Antibody substitutions against a Pipidae P2X purinoreceptor 7 intracellular domain-containing protein

Target sequence: MSGYNDFMFYESDYEDGESDYEGTCDWCKCDHCSYIGEYNLCCQDIPKIFRKTQEYGVPCITLHPGFEPVVLNDFVLETAYCGYHPYKNWENYYPQYRYTAYRQLVRWCWGYLGKNNRVQLPSCAISKIRRTFN

Starting antibody Fv, with heavy (HC) and light (LC) chains each numbered sequentially: VH: QVQLVESGGGVVQPGRSLRLSCAASGFIISDYNMHWVRQAPGKGLEWVALITGKLNILYYSDSVKGRFTISRDNSKNTLYLQLKSLRPDDTAVYYCVGSDDKYDPFVLYHWGQGTLVTVSS VL: DIQMTQSPSSLSASIGDRVTITCRASRHIANELNWYQHKPGRAPKLLIYEASNLQAGVPSRFSGSGSGTDFTFTISSLQPEDFATYYCQQDMTIPFAFGGGTKVDIK

Modelled complex:
Amino acid sequence: MSGYNDFMFYESDYEDGESDYEGTCDWCKCDHCSYIGEYNLCCQDIPKIFRKTQEYGVPCITLHPGFEPVVLNDFVLETAYCGYHPYKNWENYYPQYRYTAYRQLVRWCWGYLGKNNRVQLPSCAISKIRRTFN
Amino acid sequence: QVQLVESGGGVVQPGRSLRLSCAASGFIISDYNMHWVRQAPGKGLEWVALITGKLNILYYSDSVKGRFTISRDNSKNTLYLQLKSLRPDDTAVYYCVGSDDKYDPFVLYHWGQGTLVTVSS
Amino acid sequence: DIQMTQSPSSLSASIGDRVTITCRASRHIANELNWYQHKPGRAPKLLIYEASNLQAGVPSRFSGSGSGTDFTFTISSLQPEDFATYYCQQDMTIPFAFGGGTKVDIK
Repeated sequence: MSGYNDFMFYESDYEDGESDYEGTCDWCKCDHCSYIGEYNLCCQDIPKIFRKTQEYGVPCITLHPGFEPVVLNDFVLETAYCGYHPYKNWENYYPQYRYTAYRQLVRWCWGYLGKNNRVQLPSCAISKIRRTFN
Repeated sequence: QVQLVESGGGVVQPGRSLRLSCAASGFIISDYNMHWVRQAPGKGLEWVALITGKLNILYYSDSVKGRFTISRDNSKNTLYLQLKSLRPDDTAVYYCVGSDDKYDPFVLYHWGQGTLVTVSS
Repeated sequence: DIQMTQSPSSLSASIGDRVTITCRASRHIANELNWYQHKPGRAPKLLIYEASNLQAGVPSRFSGSGSGTDFTFTISSLQPEDFATYYCQQDMTIPFAFGGGTKVDIK
């Protein structure tokens, strides 16, 4: 069952107690960034994500028509959680939604990365996920 | 078929300006992410600037930000790099580089032969 | 920004030797690492993308491995035409970064 724990590191990176700052970010090109931790990253600085936004002509991954159904849909997240954790129960509480959403975003943009690989997620997507499942 | 040919290099004094050109053939530069990469004498490769295909988003390395401007003229299928406020450490061979959109739109795949810029007094 | 540390900076080897070059990223970049060959007087050439995928037309003696932060480039049997400088490069995030390069000299 290799790979079902392959995303734990990026999930923990985004679930610390650090709060978002609402406001203008001078490093932001997508107009939806927030300050999160020490790794403030715009989605337009990530080639794998830029490929998707460029294809649909949108300025931000959170505005891509695939973002809501892949990353924010409760029923899709429950089903995906069962695939990622085949012997754990879905308990319908917000950390499970958020952790599953982060993994869905990774799978959607990078595909399967293998065990112990992780990627830095953009602040706009992290903020949207946190606000949706709070 | 894909060919990138740089021109406009030369010897200039510090503080002066220069414009590099990159003529493209075998593909339409407005469809591709286009970069400049440089190599100073005895040094390694350094990424300099990027203009993205569809949205024309501009990116610069910190070493050139505020001094260099990347642009392109789609009617001439030509990429440009305007070098202003030149310093001796801008001395380098400058390469025009195109992405390969079949696999990853940002992979540095198509390279020109380079044009030399020498900044000295 | 992501820094790439490449080692060694230079090496000398005989034809037929196995040559190994390493590259380390300052943070996790999954498999988003490319390797380039640069010969004097020529344009750089992409050899390997996404850590381990051999670019079309590149001889099979070239290989890459690794993920996360630690990457290895190998020439299994060094040929006379392989004398060049080799660079790793991350494309996980902009700005892109190259390693410092490894000059391979033939003894």

All structures and binding effects here are computed estimates that still await experimental confirmation.

Round 1. If LC Ile94→Arg is made, the antibody is predicted to bind the target far worse. Ile94, in CDR-L3, forms a backbone-to-backbone hydrogen bond with target Asp45. Arginine could in principle keep that bond, but the variant has no reliable docked position. Its long, charged side chain may be hard to accommodate where the two backbones meet. The starting design remains the parent sequence.

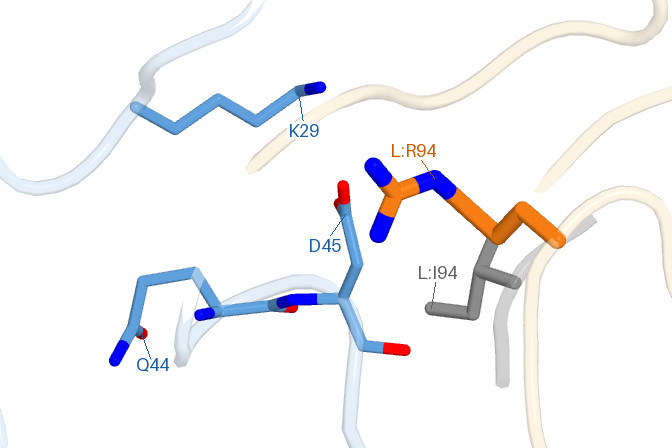
LC Ile94→Arg, overlaid on the parent pose near target Lys29, Gln44 and Asp45, with the old side chain gray, the new one orange and target residues blue. Here and below, any dashes link polar atoms that lie close in one sampled model; the discussion ignores those that don't recur across predictions.

Round 2. Introduce HC Tyr103→Glu and what you get is no real shift in predicted binding. This CDR-H3 residue hydrogen-bonds to target Arg51 through its backbone, and glutamate does the same. A contact that uses no side-chain atoms plausibly explains why an aromatic ring and an acid serve equally well. Tyr103 stays.

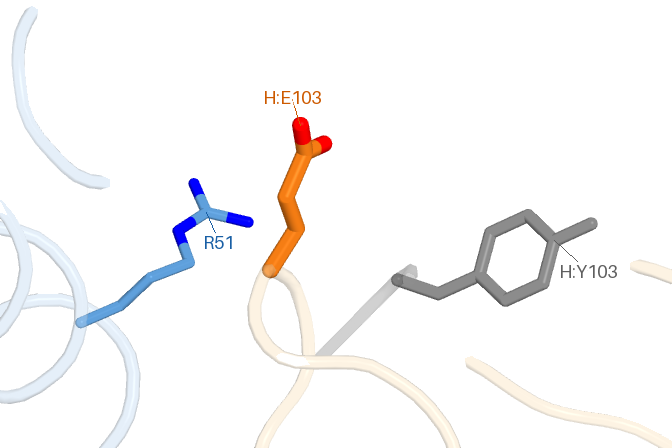
HC Tyr103→Glu beside target Arg51, with the earlier antibody overlaid on the new pose.

Round 3. Next to the parent sequence, the HC Thr52→Lys variant is expected to bind far worse. Thr52, in CDR-H2, rests against Phe50 on a target helix. With lysine, the antibody finds no convincing placement. A compact threonine probably fits beside the aromatic ring, where a long side chain would bring crowding and a poorly solvated charge. The substitution is dropped.

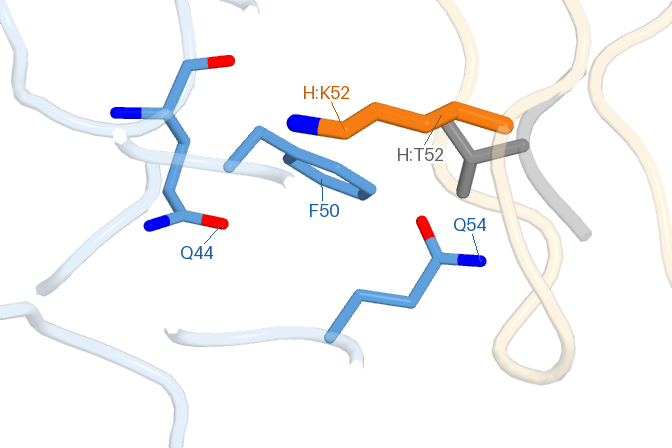
HC Thr52→Lys, overlaid on the parent pose near target Gln44, Phe50 and Gln54.

Round 4. If LC Asn31→Lys is made, the antibody is predicted to bind better. Neither asparagine nor lysine at this CDR-L1 position touches the target consistently, so the contacts do not explain the gain. An indirect effect on the shape or charge of the loop is possible. Lys31 becomes part of the parent sequence.

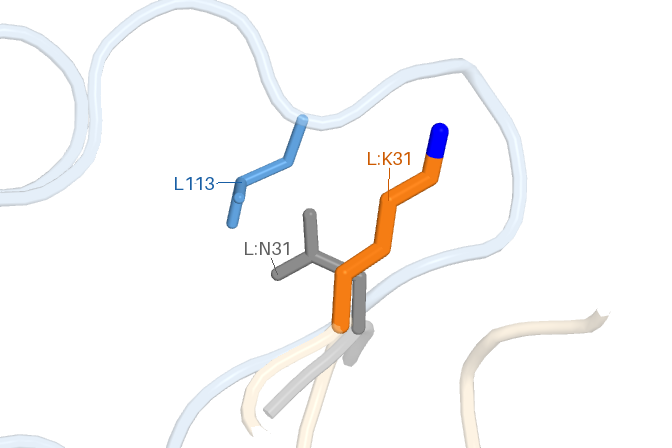
LC Asn31→Lys, shown with target Leu113.

Round 5. Introduce LC Ala30→Thr and the result is a decline in predicted binding. Ala30, in CDR-L1, only grazes target loop residues Leu113, Asn117, Arg118 and Val119, whereas threonine packs against Leu113. Firmer contact with one residue need not improve the whole fit, and the branched side chain may hinder this loop's close approach. Ala30 is retained.

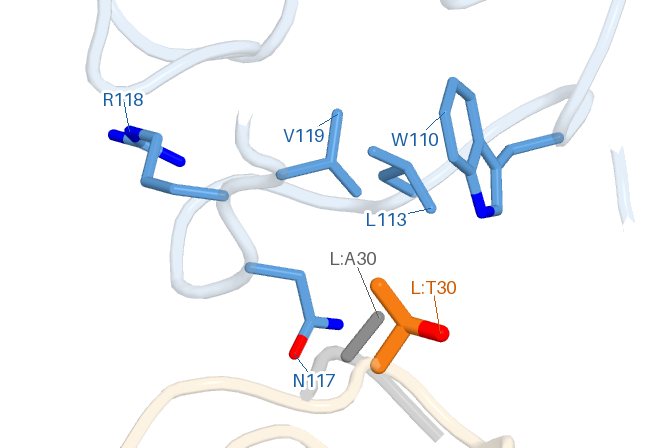
LC Ala30→Thr among target Trp110, Leu113, Asn117, Arg118 and Val119.

Round 6. Compared with the parent sequence, the LC Arg27→Asn variant binds about equally well in the model. Arg27, in CDR-L1, hydrogen-bonds to target Gln120, which the shorter asparagine scarcely reaches. A salt bridge between HC Asp104 and target Arg51 also disappears. Both interactions seem dispensable, perhaps because water can satisfy these polar groups instead. With nothing gained, Arg27 stays.

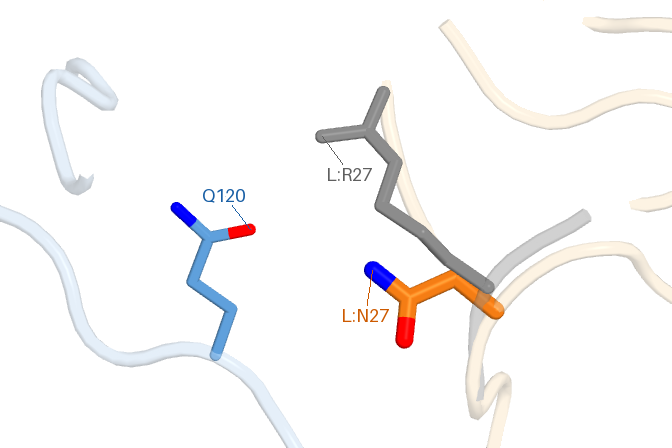
LC Arg27→Asn beside target Gln120.

Round 7. If LC Glu50→Met is made, binding is expected to be far worse. Glu50, in CDR-L2, forms a salt bridge with Lys48 on a target helix. Methionine offers no charge to balance the lysine, and the variant yields no dependable binding arrangement. This suggests that the charge pair helps anchor the antibody, and Glu50 is kept.

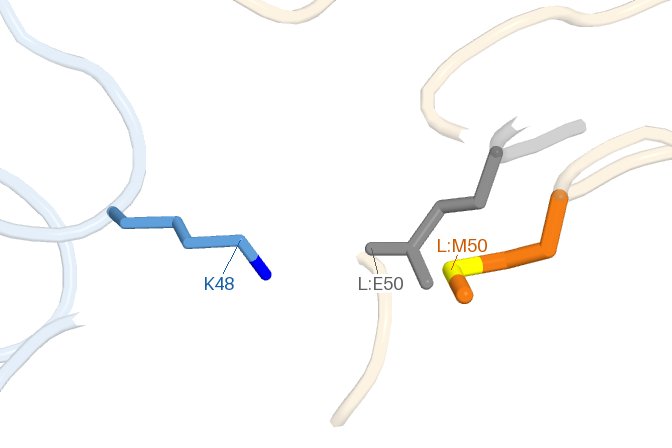
LC Glu50→Met beside target Lys48.

Round 8. Introduce LC Phe96→Val and predicted binding is essentially unchanged. Phe96, in CDR-L3, lies against target Pro47, while the smaller valine makes no lasting contact. Elsewhere, HC Asn33 gains a hydrogen bond to target Gln54, HC Lys54 packs against that same glutamine, and HC Pro105 moves its contact from target Arg51 to Phe50. These adjustments may offset the missing ring. The parent sequence keeps Phe96.

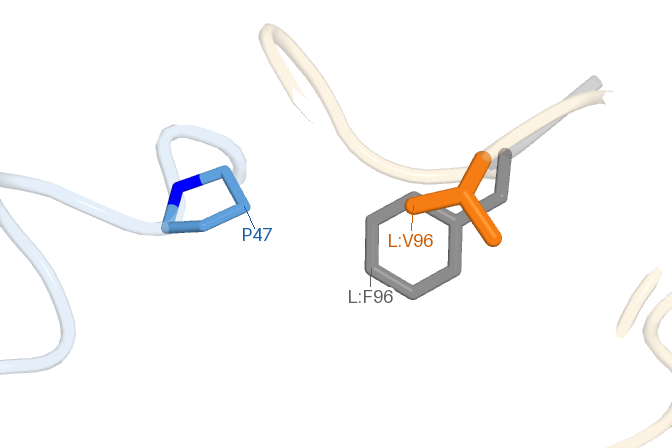
LC Phe96→Val beside target Pro47.

Round 9. Next to the parent sequence, the LC Glu32→Gln variant is predicted to bind far worse. Glu32, in CDR-L1, both packs against target Lys48 and forms a salt bridge with it. Glutamine has almost the same shape but is neutral, and no credible complex emerges. Together with round 7, this implies that Lys48 needs both of these acidic partners. Glu32 remains.

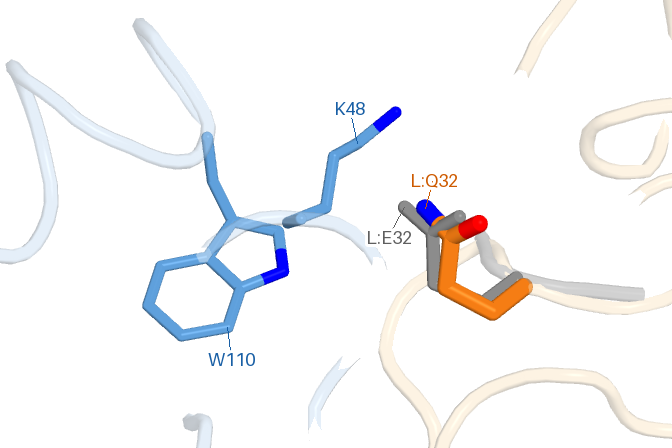
LC Glu32→Gln, overlaid on the parent pose near target Lys48 and Trp110.

Round 10. If LC Met92→Phe is made, the model has the antibody binding better. Methionine at this CDR-L3 position packs against target Trp110 and Val119, and phenylalanine keeps both partners. A broad, rigid ring probably covers this hydrophobic patch more effectively than a flexible chain, enough to outweigh the loss of packing between LC Ile94 and target Asp45. Phe92 joins Lys31 in the parent sequence.

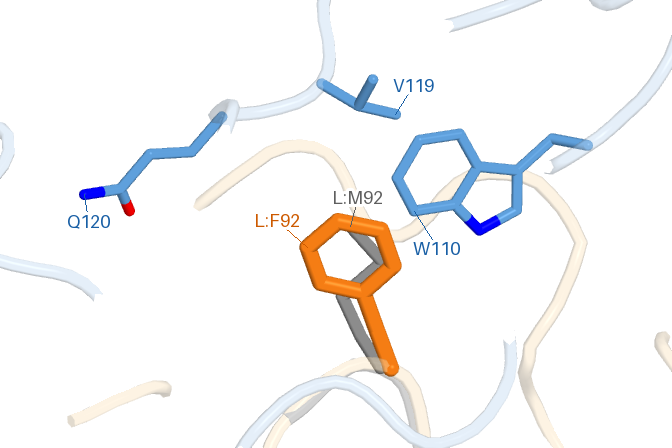
LC Met92→Phe with target Trp110, Val119 and Gln120.

Round 11. Introduce HC Val107→Ile and you get no appreciable shift in computed binding. Neither residue at this CDR-H3 position makes a persistent contact with the target, so the extra carbon presumably has little to act on. The substitution is not carried forward.

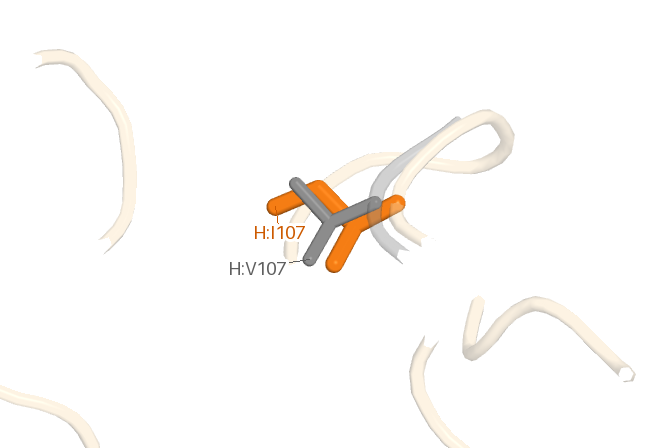
HC Val107→Ile, with no target residue near enough to be drawn.

Round 12. Relative to the parent sequence, the LC Thr93→Leu variant is expected to bind far worse. Thr93, in CDR-L3, packs against target Leu41. Leucine reaches target Ile46 as well, and LC Ile94 regains its packing with target Asp45. However, LC Phe92 loses contact with target Trp110, and LC Ala30 with target Leu113. The larger side chain appears to shift the light chain, trading valuable contacts for lesser ones. Thr93 stays.

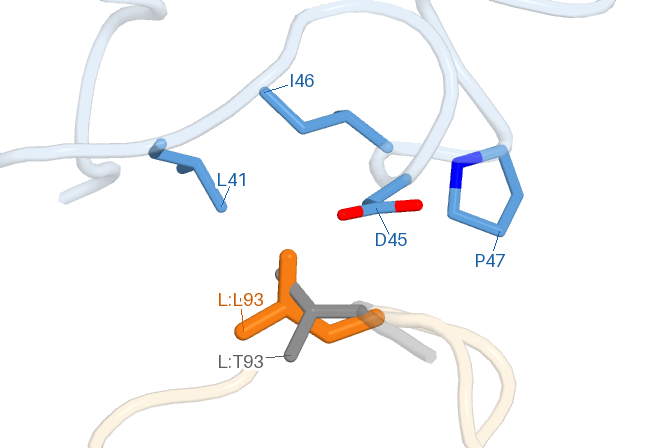
LC Thr93→Leu with target Leu41, Asp45, Ile46 and Pro47.

Round 13. If LC Ala30→Val is made, predicted binding is worse. In the current parent sequence, alanine already packs against target Leu113. Valine does too, but the backbone hydrogen bond from LC framework residue Gly68 to target Asn117 is lost. Polar threonine and nonpolar valine both fare worse here, which points to their shared branched bulk as the likely cause. Ala30 is again retained.

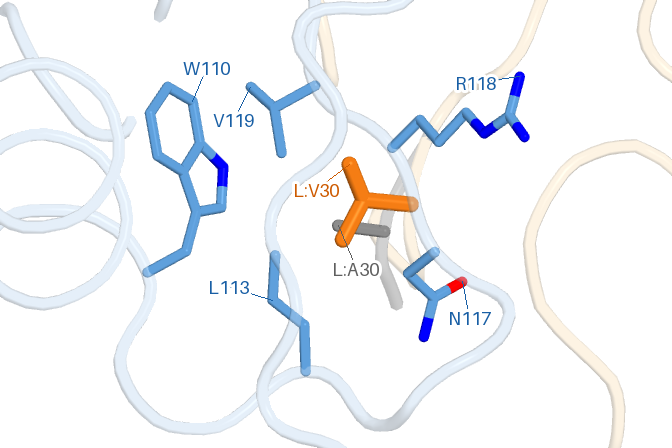
LC Ala30→Val among target Trp110, Leu113, Asn117, Arg118 and Val119.

Round 14. Introduce LC Phe92→Val and what follows is a steep decline in predicted binding. Phenylalanine spans target Trp110 and Val119, whereas the valine variant has no trustworthy docked position. Methionine and phenylalanine both reach this patch, and valine is probably too short, so hydrophobicity alone seems insufficient. Phe92 is kept.

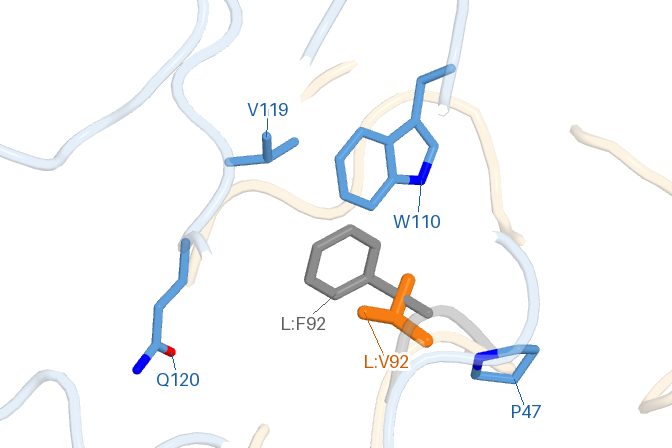
LC Phe92→Val, overlaid on the parent pose near target Pro47, Trp110, Val119 and Gln120.

The best design overall carries LC Asn31→Lys and LC Met92→Phe. It is predicted to bind far better than the starting antibody, although its modelled interface is only moderately certain.

Final sequence: VH: QVQLVESGGGVVQPGRSLRLSCAASGFIISDYNMHWVRQAPGKGLEWVALITGKLNILYYSDSVKGRFTISRDNSKNTLYLQLKSLRPDDTAVYYCVGSDDKYDPFVLYHWGQGTLVTVSS VL: DIQMTQSPSSLSASIGDRVTITCRASRHIAKELNWYQHKPGRAPKLLIYEASNLQAGVPSRFSGSGSGTDFTFTISSLQPEDFATYYCQQDFTIPFAFGGGTKVDIK

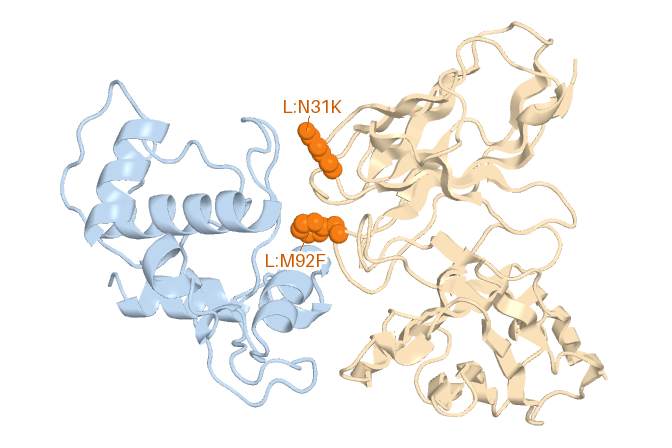
The final complex, with the target pale blue, the antibody pale orange and the substituted side chains as orange spheres.

Against this target, the predictions favor acidic side chains at both LC 32 and LC 50 to pair with target Lys48, and a large hydrophobic residue at LC 92, phenylalanine being the best tried, to cover target Trp110 and Val119. They also favor lysine over asparagine at LC 31, for reasons the contacts leave unclear.

Nearby, the models prefer compact residues: alanine at LC 30 against target Leu113, threonine at LC 93 against target Leu41, and threonine at HC 52 against target Phe50. HC Ile57 and Phe106 also pack against that phenylalanine, though neither is varied here. Isoleucine is preferred to arginine at LC 94, where the backbone bonds to target Asp45. HC 103, HC 107, LC 27 and LC 96 each tolerate the one substitution tried.

The changes the predictions argue against are neutralizing either glutamate at target Lys48, shortening LC 92 to valine, enlarging LC 30 or LC 93, and placing long, positively charged side chains at HC 52 or LC 94.